# Nanobody design against a bacterial Ubiquitin Mut7-C domain-containing protein

Target, a Ubiquitin Mut7-C domain-containing protein: MPVRIQLSHILRKYAPGYNHDTGILLEDAAGWSVRQIIERLAIPPGEVVTIIVNSYPAALSSTVQDGDSVTLTKVIGGG

Starting nanobody, numbered sequentially along the chain: QVQLVESGGGLVQAGGSLRLSCAASGYTSSIYVMGWFRQAPGKEREGVAAMGLNIDYKLYADSVKGRFTISRDKGKNTVYLQMDSLKPEDTATYYCAARVKISDYYYEWQWGQGTQVTVSS

The predicted pose of the binder on its target:
Amino acid sequence: MPVRIQLSHILRKYAPGYNHDTGILLEDAAGWSVRQIIERLAIPPGEVVTIIVNSYPAALSSTVQDGDSVTLTKVIGGG
Amino acid sequence: QVQLVESGGGLVQAGGSLRLSCAASGYTSSIYVMGWFRQAPGKEREGVAAMGLNIDYKLYADSVKGRFTISRDKGKNTVYLQMDSLKPEDTATYYCAARVKISDYYYEWQWGQGTQVTVSS
């Protein structure tokens, strides 16, 4: 099963053709950290404020497994 | 810097096919994502398709899913957009774009000049 990456609206500019219903499906991401995934997607690391893995708060160092759902969010104005 | 040259645009009847190519040159090891955007007159530019070069994924806008296929030639720095079952609504200038790593903390889009695709009824 792939790892599903979902992006908040502001981050979607980094993913042309992004569809929120499907997200970004990564077939070979098992065992990667969220940090490694963000780099491979070419999203600046400072753009990601909140990370959720399977409905639980997570960190850049958290690793993912097949079937995981990862939500990456930026908070506007939260300086 | 990266230079991108698109080719393969043209005039085609509805239901037809075209294959766009994008040749990348220069500092191509810095490219992380290759993608296609399009812009019709009076409309905002929209993302059409993308693929990761350093992690395997492909994205397609809903309007083109099932009809367009993005691919690459691993022996060359060339990305393709196969466009099948073309509709008049697909008429636009198509731009190749590369997401380039500038530093550990900064990426930018670099763009080709665009190629025109016109789909007639």

None of these binders has been made or tested; their structures and binding outcomes are all computed predictions.

## Tyr32Phe + Tyr105Leu

The starting nanobody is the first template, the design a mutant is built on and compared with. Its CDR1 Tyr32 hydrogen-bonds to target Glu39 and rests against Glu39 and Ala42, while CDR3 Tyr105 grazes target Pro44 and Pro45.

The mutant comes out about level in the prediction and is not kept. Phe32 loses the hydrogen bond but retains the packing and adds target Arg40, and Leu105 stays peripheral. The ring at 32 probably matters more than its hydroxyl.

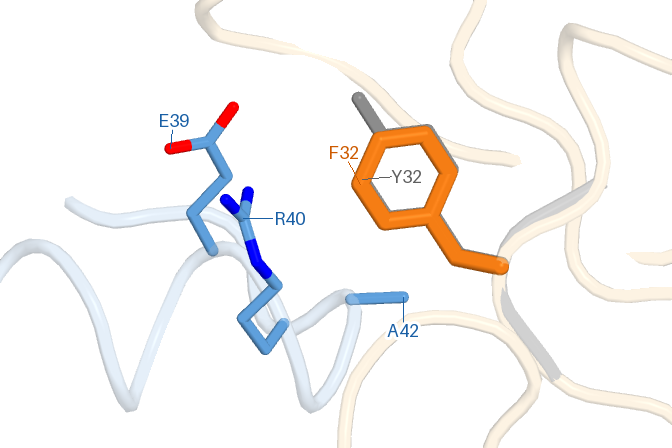
Tyr32Phe beside target Glu39, Arg40 and Ala42, with the old side chain gray, the new one orange and target residues blue. Each close-up shows one of several predicted models, with close polar atoms joined by dashes; the discussion ignores those that don't recur across predictions.

## Tyr32Asp + Tyr107Met

Binder Tyr32 lies against target Glu39 and Ala42, and CDR3 Tyr107 covers target Ala42, Ile43 and Pro44.

This pair falls far behind in the prediction, with no reliable binding pose. Two rings disappear from one patch, and Asp32 would put a negative charge beside target Glu39. Either could be responsible.

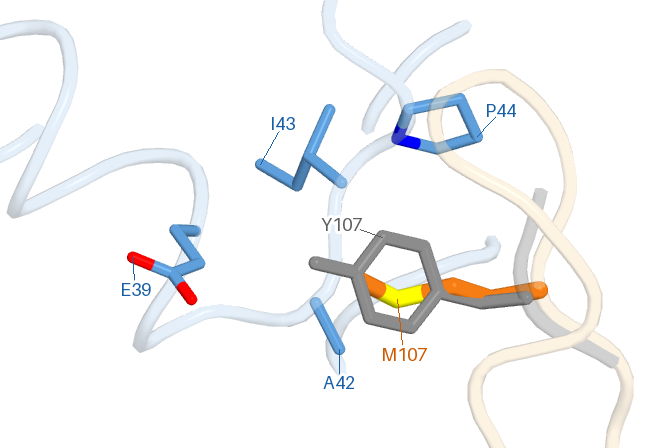
Tyr107Met laid onto the template's pose, with target Glu39, Ala42, Ile43 and Pro44.

## Tyr32Asn + Asn54Tyr + Arg99Asn

Alongside Tyr32, this changes CDR2 Asn54, which brushes target Arg40, and CDR3 Arg99, which lies on target Tyr14 and Ala42 and hydrogen-bonds to the Ala42 backbone.

The prediction puts the mutant far behind and cannot place it with confidence. Asparagine is probably too short to replace the ring at 32 or the reach of Arg99, though the three effects cannot be separated.

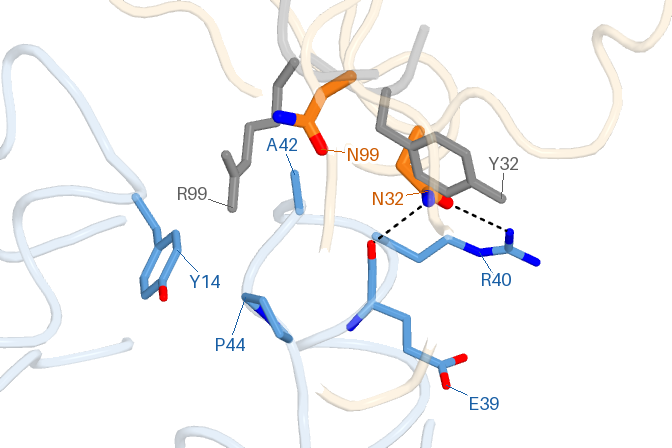
Tyr32Asn + Arg99Asn with target Tyr14, Glu39, Arg40, Ala42 and Pro44.

## Tyr32Phe + Tyr107Arg

Both binder tyrosines touch target Ala42, with Tyr32 also on Glu39 and Tyr107 on Ile43 and Pro44.

The mutant comes out behind in the prediction. Phe32 meets target Glu39 and Arg40, but Arg107 finds no stable partner, and binder Lys101 loses its salt bridge to Glu39. Binder Tyr106 picks up target Ala42 and Pro44, and binder Trp109 bonds to the target's Lys13 backbone. Since Phe32 was tolerated earlier, the likelier cause is charged Arg107 facing a nonpolar patch.

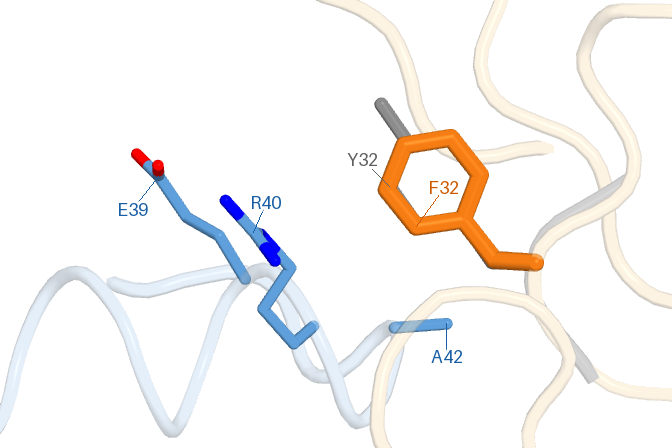
Tyr32Phe with target Glu39, Arg40 and Ala42.

## Tyr57Leu + Trp109Phe

CDR2 Tyr57 sits on target Ile24, Leu26 and Leu41, and CDR3 Trp109 leans on target Pro16.

Far behind in the prediction, this mutant has no dependable pose. Both swaps stay hydrophobic but shrink the side chain, so these sites may need size and shape as well as nonpolar character.

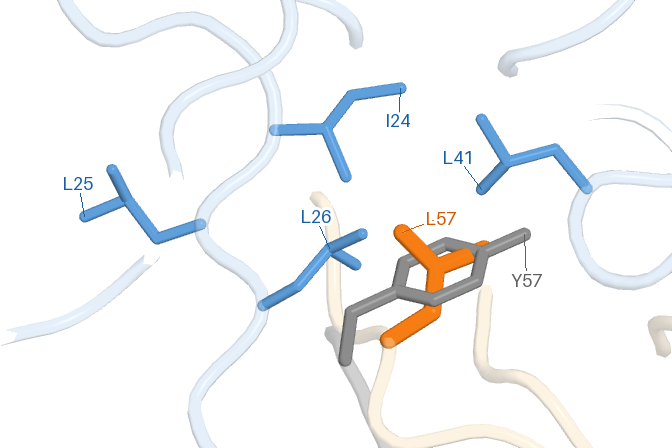
Tyr57Leu laid onto the template's pose, with target Ile24, Leu25, Leu26 and Leu41.

## Ile55Glu + Leu59Trp

In CDR2, Ile55 contacts target Leu26 and Arg40, while Leu59 nestles against target Ala15, Pro16, Gly17 and Ile24.

The swaps leave the mutant far behind in the prediction, without a trustworthy pose. Tryptophan may be too bulky for the leucine's site, and Glu55 would bring acid near target Glu27 and Asp28.

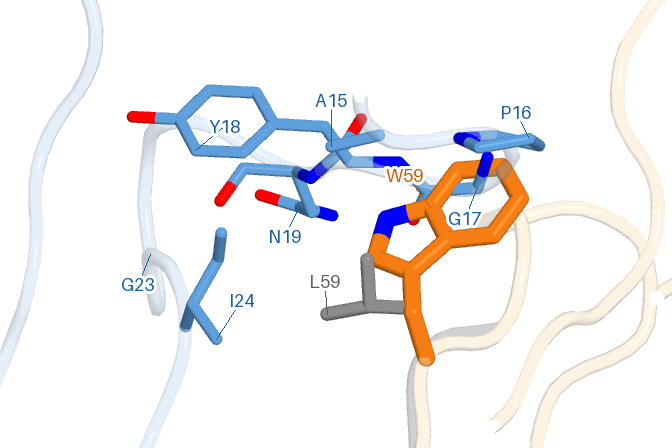
Leu59Trp laid onto the template's pose, with the target's Ala15–Asn19 loop, Gly23 and Ile24.

## Asn54Arg + Asp56Tyr

These CDR2 residues sit at the rim: Asn54 skims target Arg40, and Asp56 skims target Leu25, Leu26 and Glu27.

The mutant comes out ahead in the prediction and becomes the template. Arg54 packs against target Arg40 despite their like charges, Tyr56 remains marginal, and binder Ile55 gains target Ala29. The longer side chain at 54 may help, as may removing an acid near target Glu27 and Asp28.

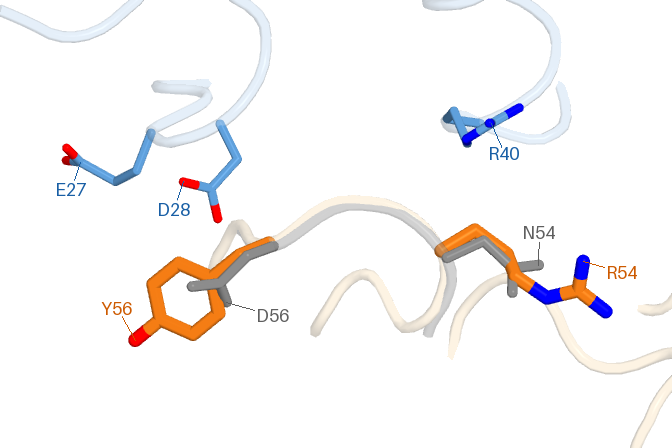
Asn54Arg + Asp56Tyr with target Glu27, Asp28 and Arg40.

## Tyr32Asn + Tyr56Asn + Tyr107Met

In this template, Tyr32 bonds to target Glu39 and covers Glu39, Arg40 and Ala42. Binder Tyr56 grazes target Leu25 through Asp28, and Tyr107 lies on target Ala42 through Pro44.

In the prediction, the mutant lands far behind. Asn32 makes only a bond to the target's Glu39 backbone, Met107 trades target Pro44 for Glu39, and Asn56 stays marginal. Binder Arg54 also brings its charge close to target Arg40. Lost aromatic packing at 32 and 107 is a plausible cause.

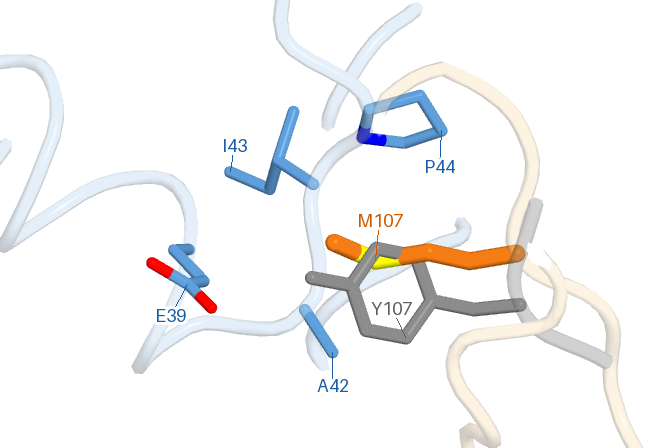
Tyr107Met with target Glu39, Ala42, Ile43 and Pro44.

## Arg54Phe + Leu59Arg + Tyr107Gly

Binder Arg54 rests on target Arg40, Leu59 on the target's Ala15–Gly17 loop and Ile24, and Tyr107 on target Ala42 through Pro44.

This combination comes out far behind in the prediction, and its pose is uncertain. Arg59 would push a charge into a nonpolar site and Gly107 removes a whole side chain, so little can be inferred about Phe54.

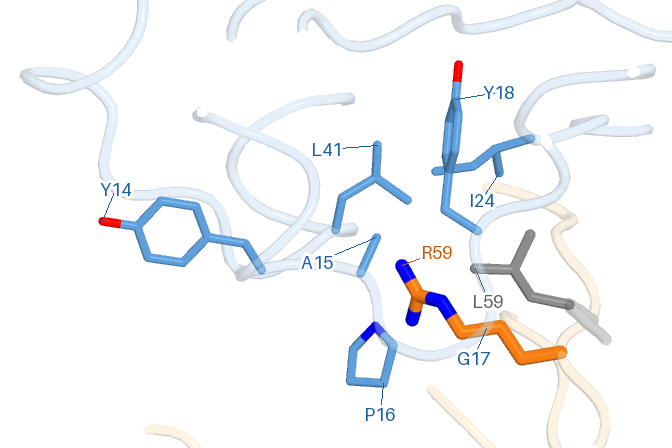
Leu59Arg with target Tyr14 through Tyr18, Ile24 and Leu41.

## Leu59Val + Tyr107Trp + Trp109Val

Binder Leu59 and Trp109 both touch target Pro16, with Leu59 also on Ala15, Gly17 and Ile24. Binder Tyr107 covers target Ala42 through Pro44.

The prediction places this mutant far behind. Val59 keeps only target Gly17 and Ile24, Val109 has no lasting contact, and Trp107 touches target Glu39, Ala42 and Pro44. Uncovering target Pro16 probably costs more than a new backbone bond between binder Ala61 and target Gly17 returns.

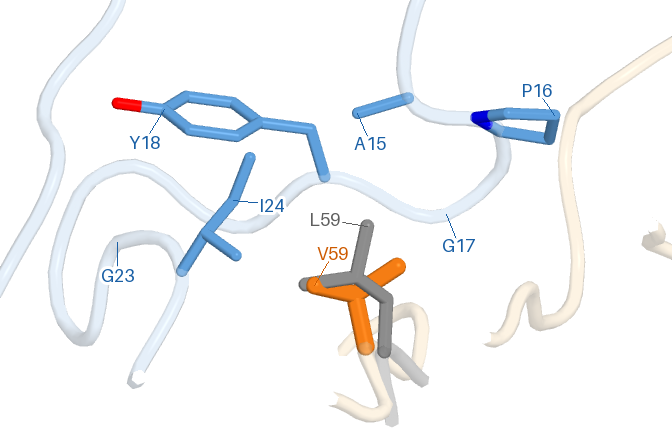
Leu59Val with target Ala15 through Tyr18, Gly23 and Ile24.

## Tyr32Asn + Tyr57Trp + Tyr107Trp

Three binder tyrosines change: Tyr32 on target Glu39, Arg40 and Ala42, Tyr57 on target Ile24, Leu26 and Leu41, and Tyr107 on target Ala42 through Pro44.

The mutant ends up far behind in the prediction. Trp57 keeps the same partners, Trp107 exchanges target Ile43 for Glu39, and binder Tyr56 and Leu59 gain contacts with target Glu27 and Tyr18, respectively. Asn32 bonds to the target's Glu39 backbone but packs only on Arg40. That lost ring is a suspect, although the tryptophans cannot be cleared by this mutant.

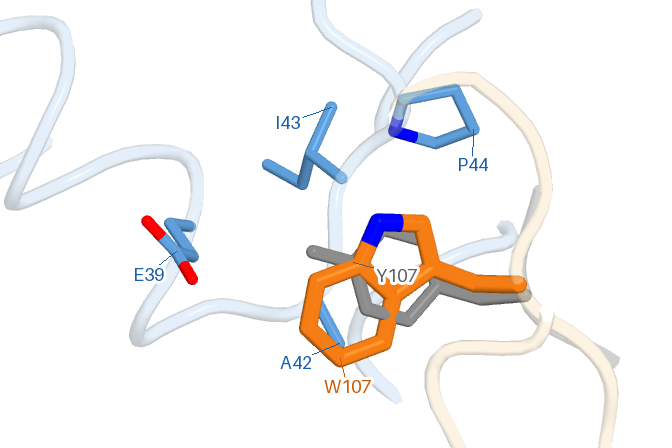
Tyr107Trp with target Glu39, Ala42, Ile43 and Pro44.

## Leu59Phe + Tyr107Arg

Binder Leu59 fits between the target's Ala15–Gly17 loop and Ile24, while Tyr107 covers target Ala42 through Pro44.

Together the swaps come out far behind in the prediction, with no convincing pose. Arg107 was already suspect, and a rigid ring at 59 may add a poor fit on the other side of the interface.

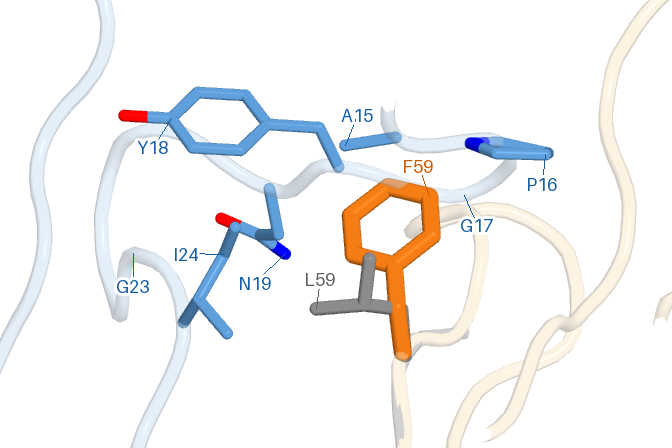
Leu59Phe laid onto the template's pose, with target Ala15 through Asn19, Gly23 and Ile24.

## Val33Ile + Arg54Lys + Tyr56Pro

CDR1 Val33 lightly contacts target Leu41 and Ala42. In CDR2, Arg54 lies against target Arg40, and Tyr56 skims target Leu25 through Asp28.

The prediction puts this mutant ahead, and it becomes the template. Ile33 adds a faint contact with target Tyr14, while Lys54 and Pro56 keep their predecessors' partners. These contacts do not explain the gain. Proline might stiffen CDR2, or isoleucine might fill space better, but neither is isolated.

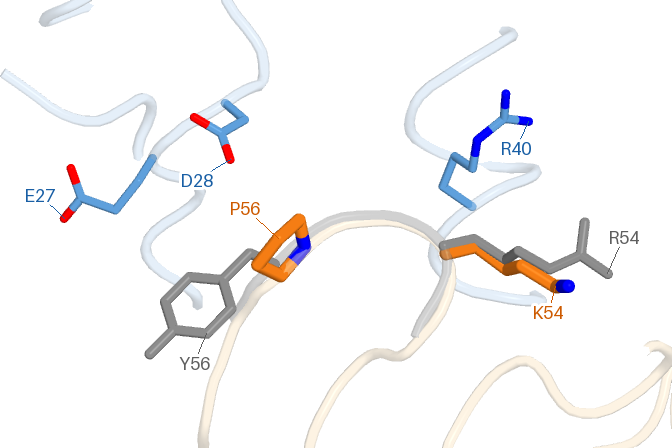
Arg54Lys + Tyr56Pro with target Glu27, Asp28 and Arg40.

## Tyr32Leu + Tyr107His + Trp109Phe

Binder Tyr32 covers target Glu39, Arg40 and Ala42, and Trp109 meets target Pro16. Binder Tyr107 now bonds to the target's Glu39 backbone as well as lying on Ala42 through Pro44.

The mutant drops far behind in the prediction and cannot be positioned reliably. All three side chains shrink, which likely removes too much contact surface at once.

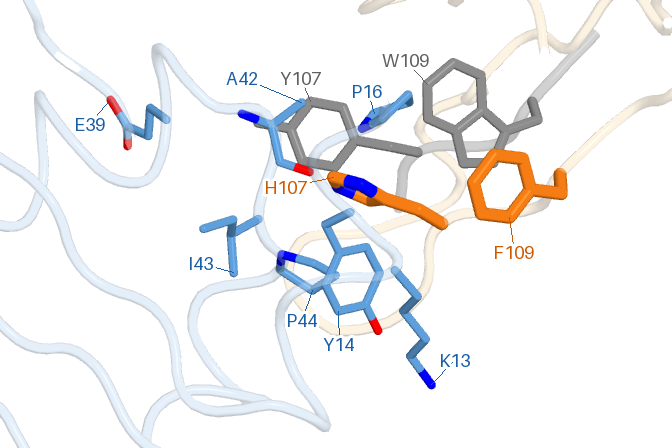
Tyr107His + Trp109Phe with target Lys13, Tyr14, Pro16, Glu39 and Ala42 through Pro44.

## Ala50Gly + Leu59Phe

CDR2 Ala50 touches target Pro16, as does Leu59, which also reaches target Ala15, Gly17 and Ile24.

This mutant comes out far behind in the prediction. Gly50 loses steady contact, and Phe59 holds only target Pro16 and Gly17. Binder Ile55 gains target Leu41, but binder Tyr57 loses target Leu26 and framework Asp62 loses its bond to target Asn19. The pattern suggests that CDR2 no longer seats as well.

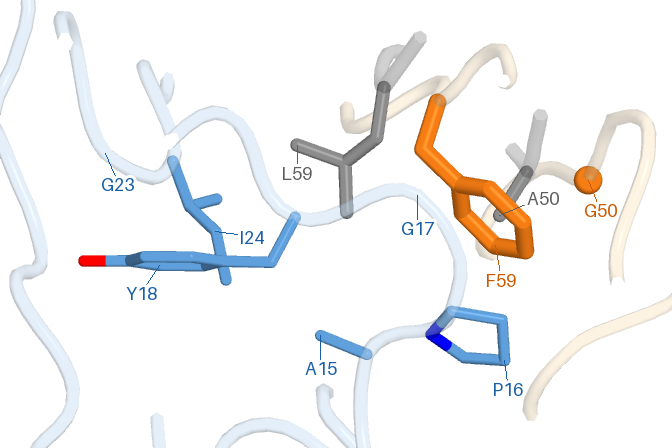
Ala50Gly + Leu59Phe with target Ala15 through Tyr18, Gly23 and Ile24.

## Tyr57Met + Leu59Met + Tyr105Arg

Binder Tyr57 covers target Ile24, Leu26 and Leu41, and Leu59 meets target Ala15 through Gly17 and Ile24. Binder Tyr105 now rests on target Pro45.

Here the prediction leaves the mutant far behind. The methionines keep all those partners except Gly17, and Arg105 only grazes target Pro44 and Pro45. Binder Ala50 loses target Pro16, and CDR2 residues 54 through 56 rearrange their contacts. The size of the drop is hard to read from this, though flexible methionines may hold the loop less firmly.

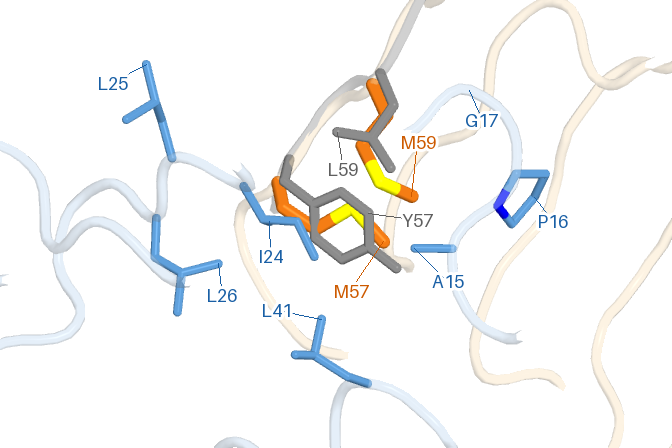
Tyr57Met + Leu59Met with target Ala15 through Gly17, Ile24 through Leu26, and Leu41.

## Ala50Ser + Tyr107Trp

Binder Ala50 touches target Pro16. Binder Tyr107 bonds to the target's Glu39 backbone and covers Ala42 through Pro44.

The mutant comes out ahead in the prediction and takes over as the template. Ser50 keeps the packing and adds a hydrogen bond to the target's Pro16 backbone. Trp107 gives up the tyrosine's bond but spreads across target Glu39, Ala42, Ile43 and Pro44. Either swap may supply the gain, and the earlier Trp107 mutants probably suffered from their accompanying changes.

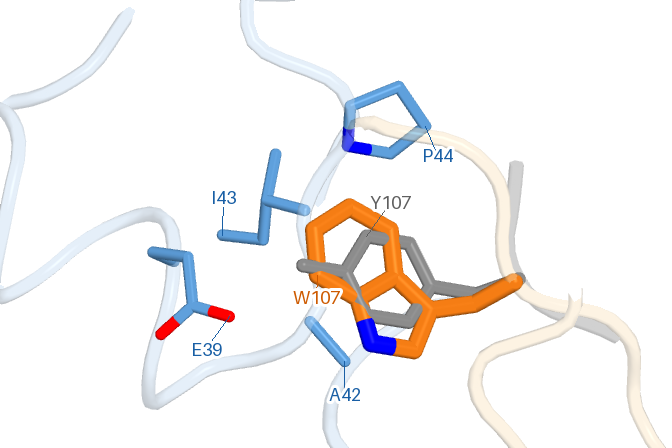
Tyr107Trp with target Glu39, Ala42, Ile43 and Pro44.

## Ile55Lys + Tyr105Leu

Binder Ile55 lies against target Leu26, Ala29 and Arg40, and Tyr105 against target Pro45.

The prediction has this mutant roughly even, so the template stays. Lys55 keeps those partners, adds the target's Trp32 and bonds to the target's Glu27 and Asp28 backbones. Leu105 still meets Pro45, and binder Ser50 adds a backbone bond to target Pro16. Binder Lys54 loses target Arg40, however, and that loss or the cost of stripping water from Lys55 may offset the additions.

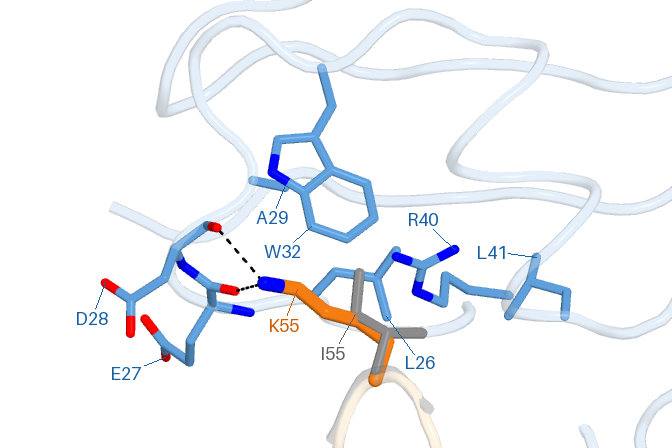
Ile55Lys with target Leu26 through Ala29, Trp32, Arg40 and Leu41.

## The resulting design

The best design carries Val33Ile + Ala50Ser + Asn54Lys + Asp56Pro + Tyr107Trp. It comes out far ahead of the starting nanobody in the prediction, with a confidently modelled interface.

Its sequence: QVQLVESGGGLVQAGGSLRLSCAASGYTSSIYIMGWFRQAPGKEREGVASMGLKIPYKLYADSVKGRFTISRDKGKNTVYLQMDSLKPEDTATYYCAARVKISDYYWEWQWGQGTQVTVSS

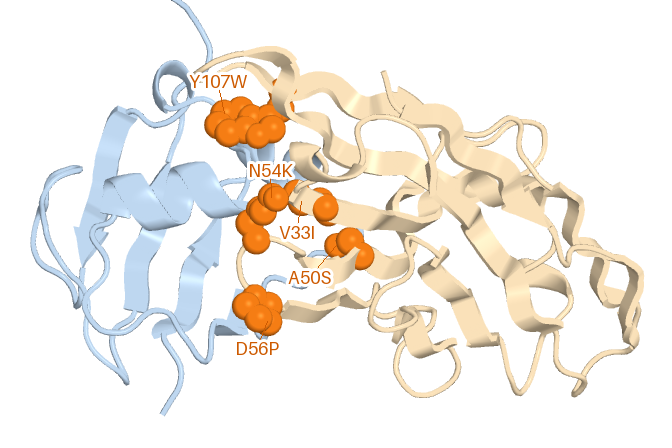
The whole final complex, with the target pale blue, the binder pale orange and side chains that differ from the start as orange spheres.

## What this target wants from a binder

On the target's Glu39–Pro44 stretch, the predictions favor large aromatics: tyrosine or phenylalanine at binder position 32, and tryptophan or tyrosine at 107. Binder Arg99 anchors to target Tyr14 and Ala42, and Lys101 forms a salt bridge with target Glu39.

Around target Pro16, they favor close packing by binder Phe37, Leu59 and Trp109, with a small residue at 50, where serine can also bond to the backbone. Framework Tyr60 and Ala61 make backbone bonds to target Gly17, and Asp62 bonds to target Asn19. Binder Tyr57 covers the hydrophobic patch of target Ile24, Leu26 and Leu41.

The rim allows more freedom. The predictions favor lysine or arginine at binder position 54 and an uncharged residue such as proline at 56, and accept isoleucine at 33, isoleucine or lysine at 55, and tyrosine or leucine at 105.

They argue against losing the ring at 32, putting smaller or charged residues at 107, shrinking Trp109, or replacing Tyr57 or Leu59. Acids facing target Glu27, Asp28 or Glu39 also look unhelpful. Every mutant combines swaps, so each single-position preference remains an inference.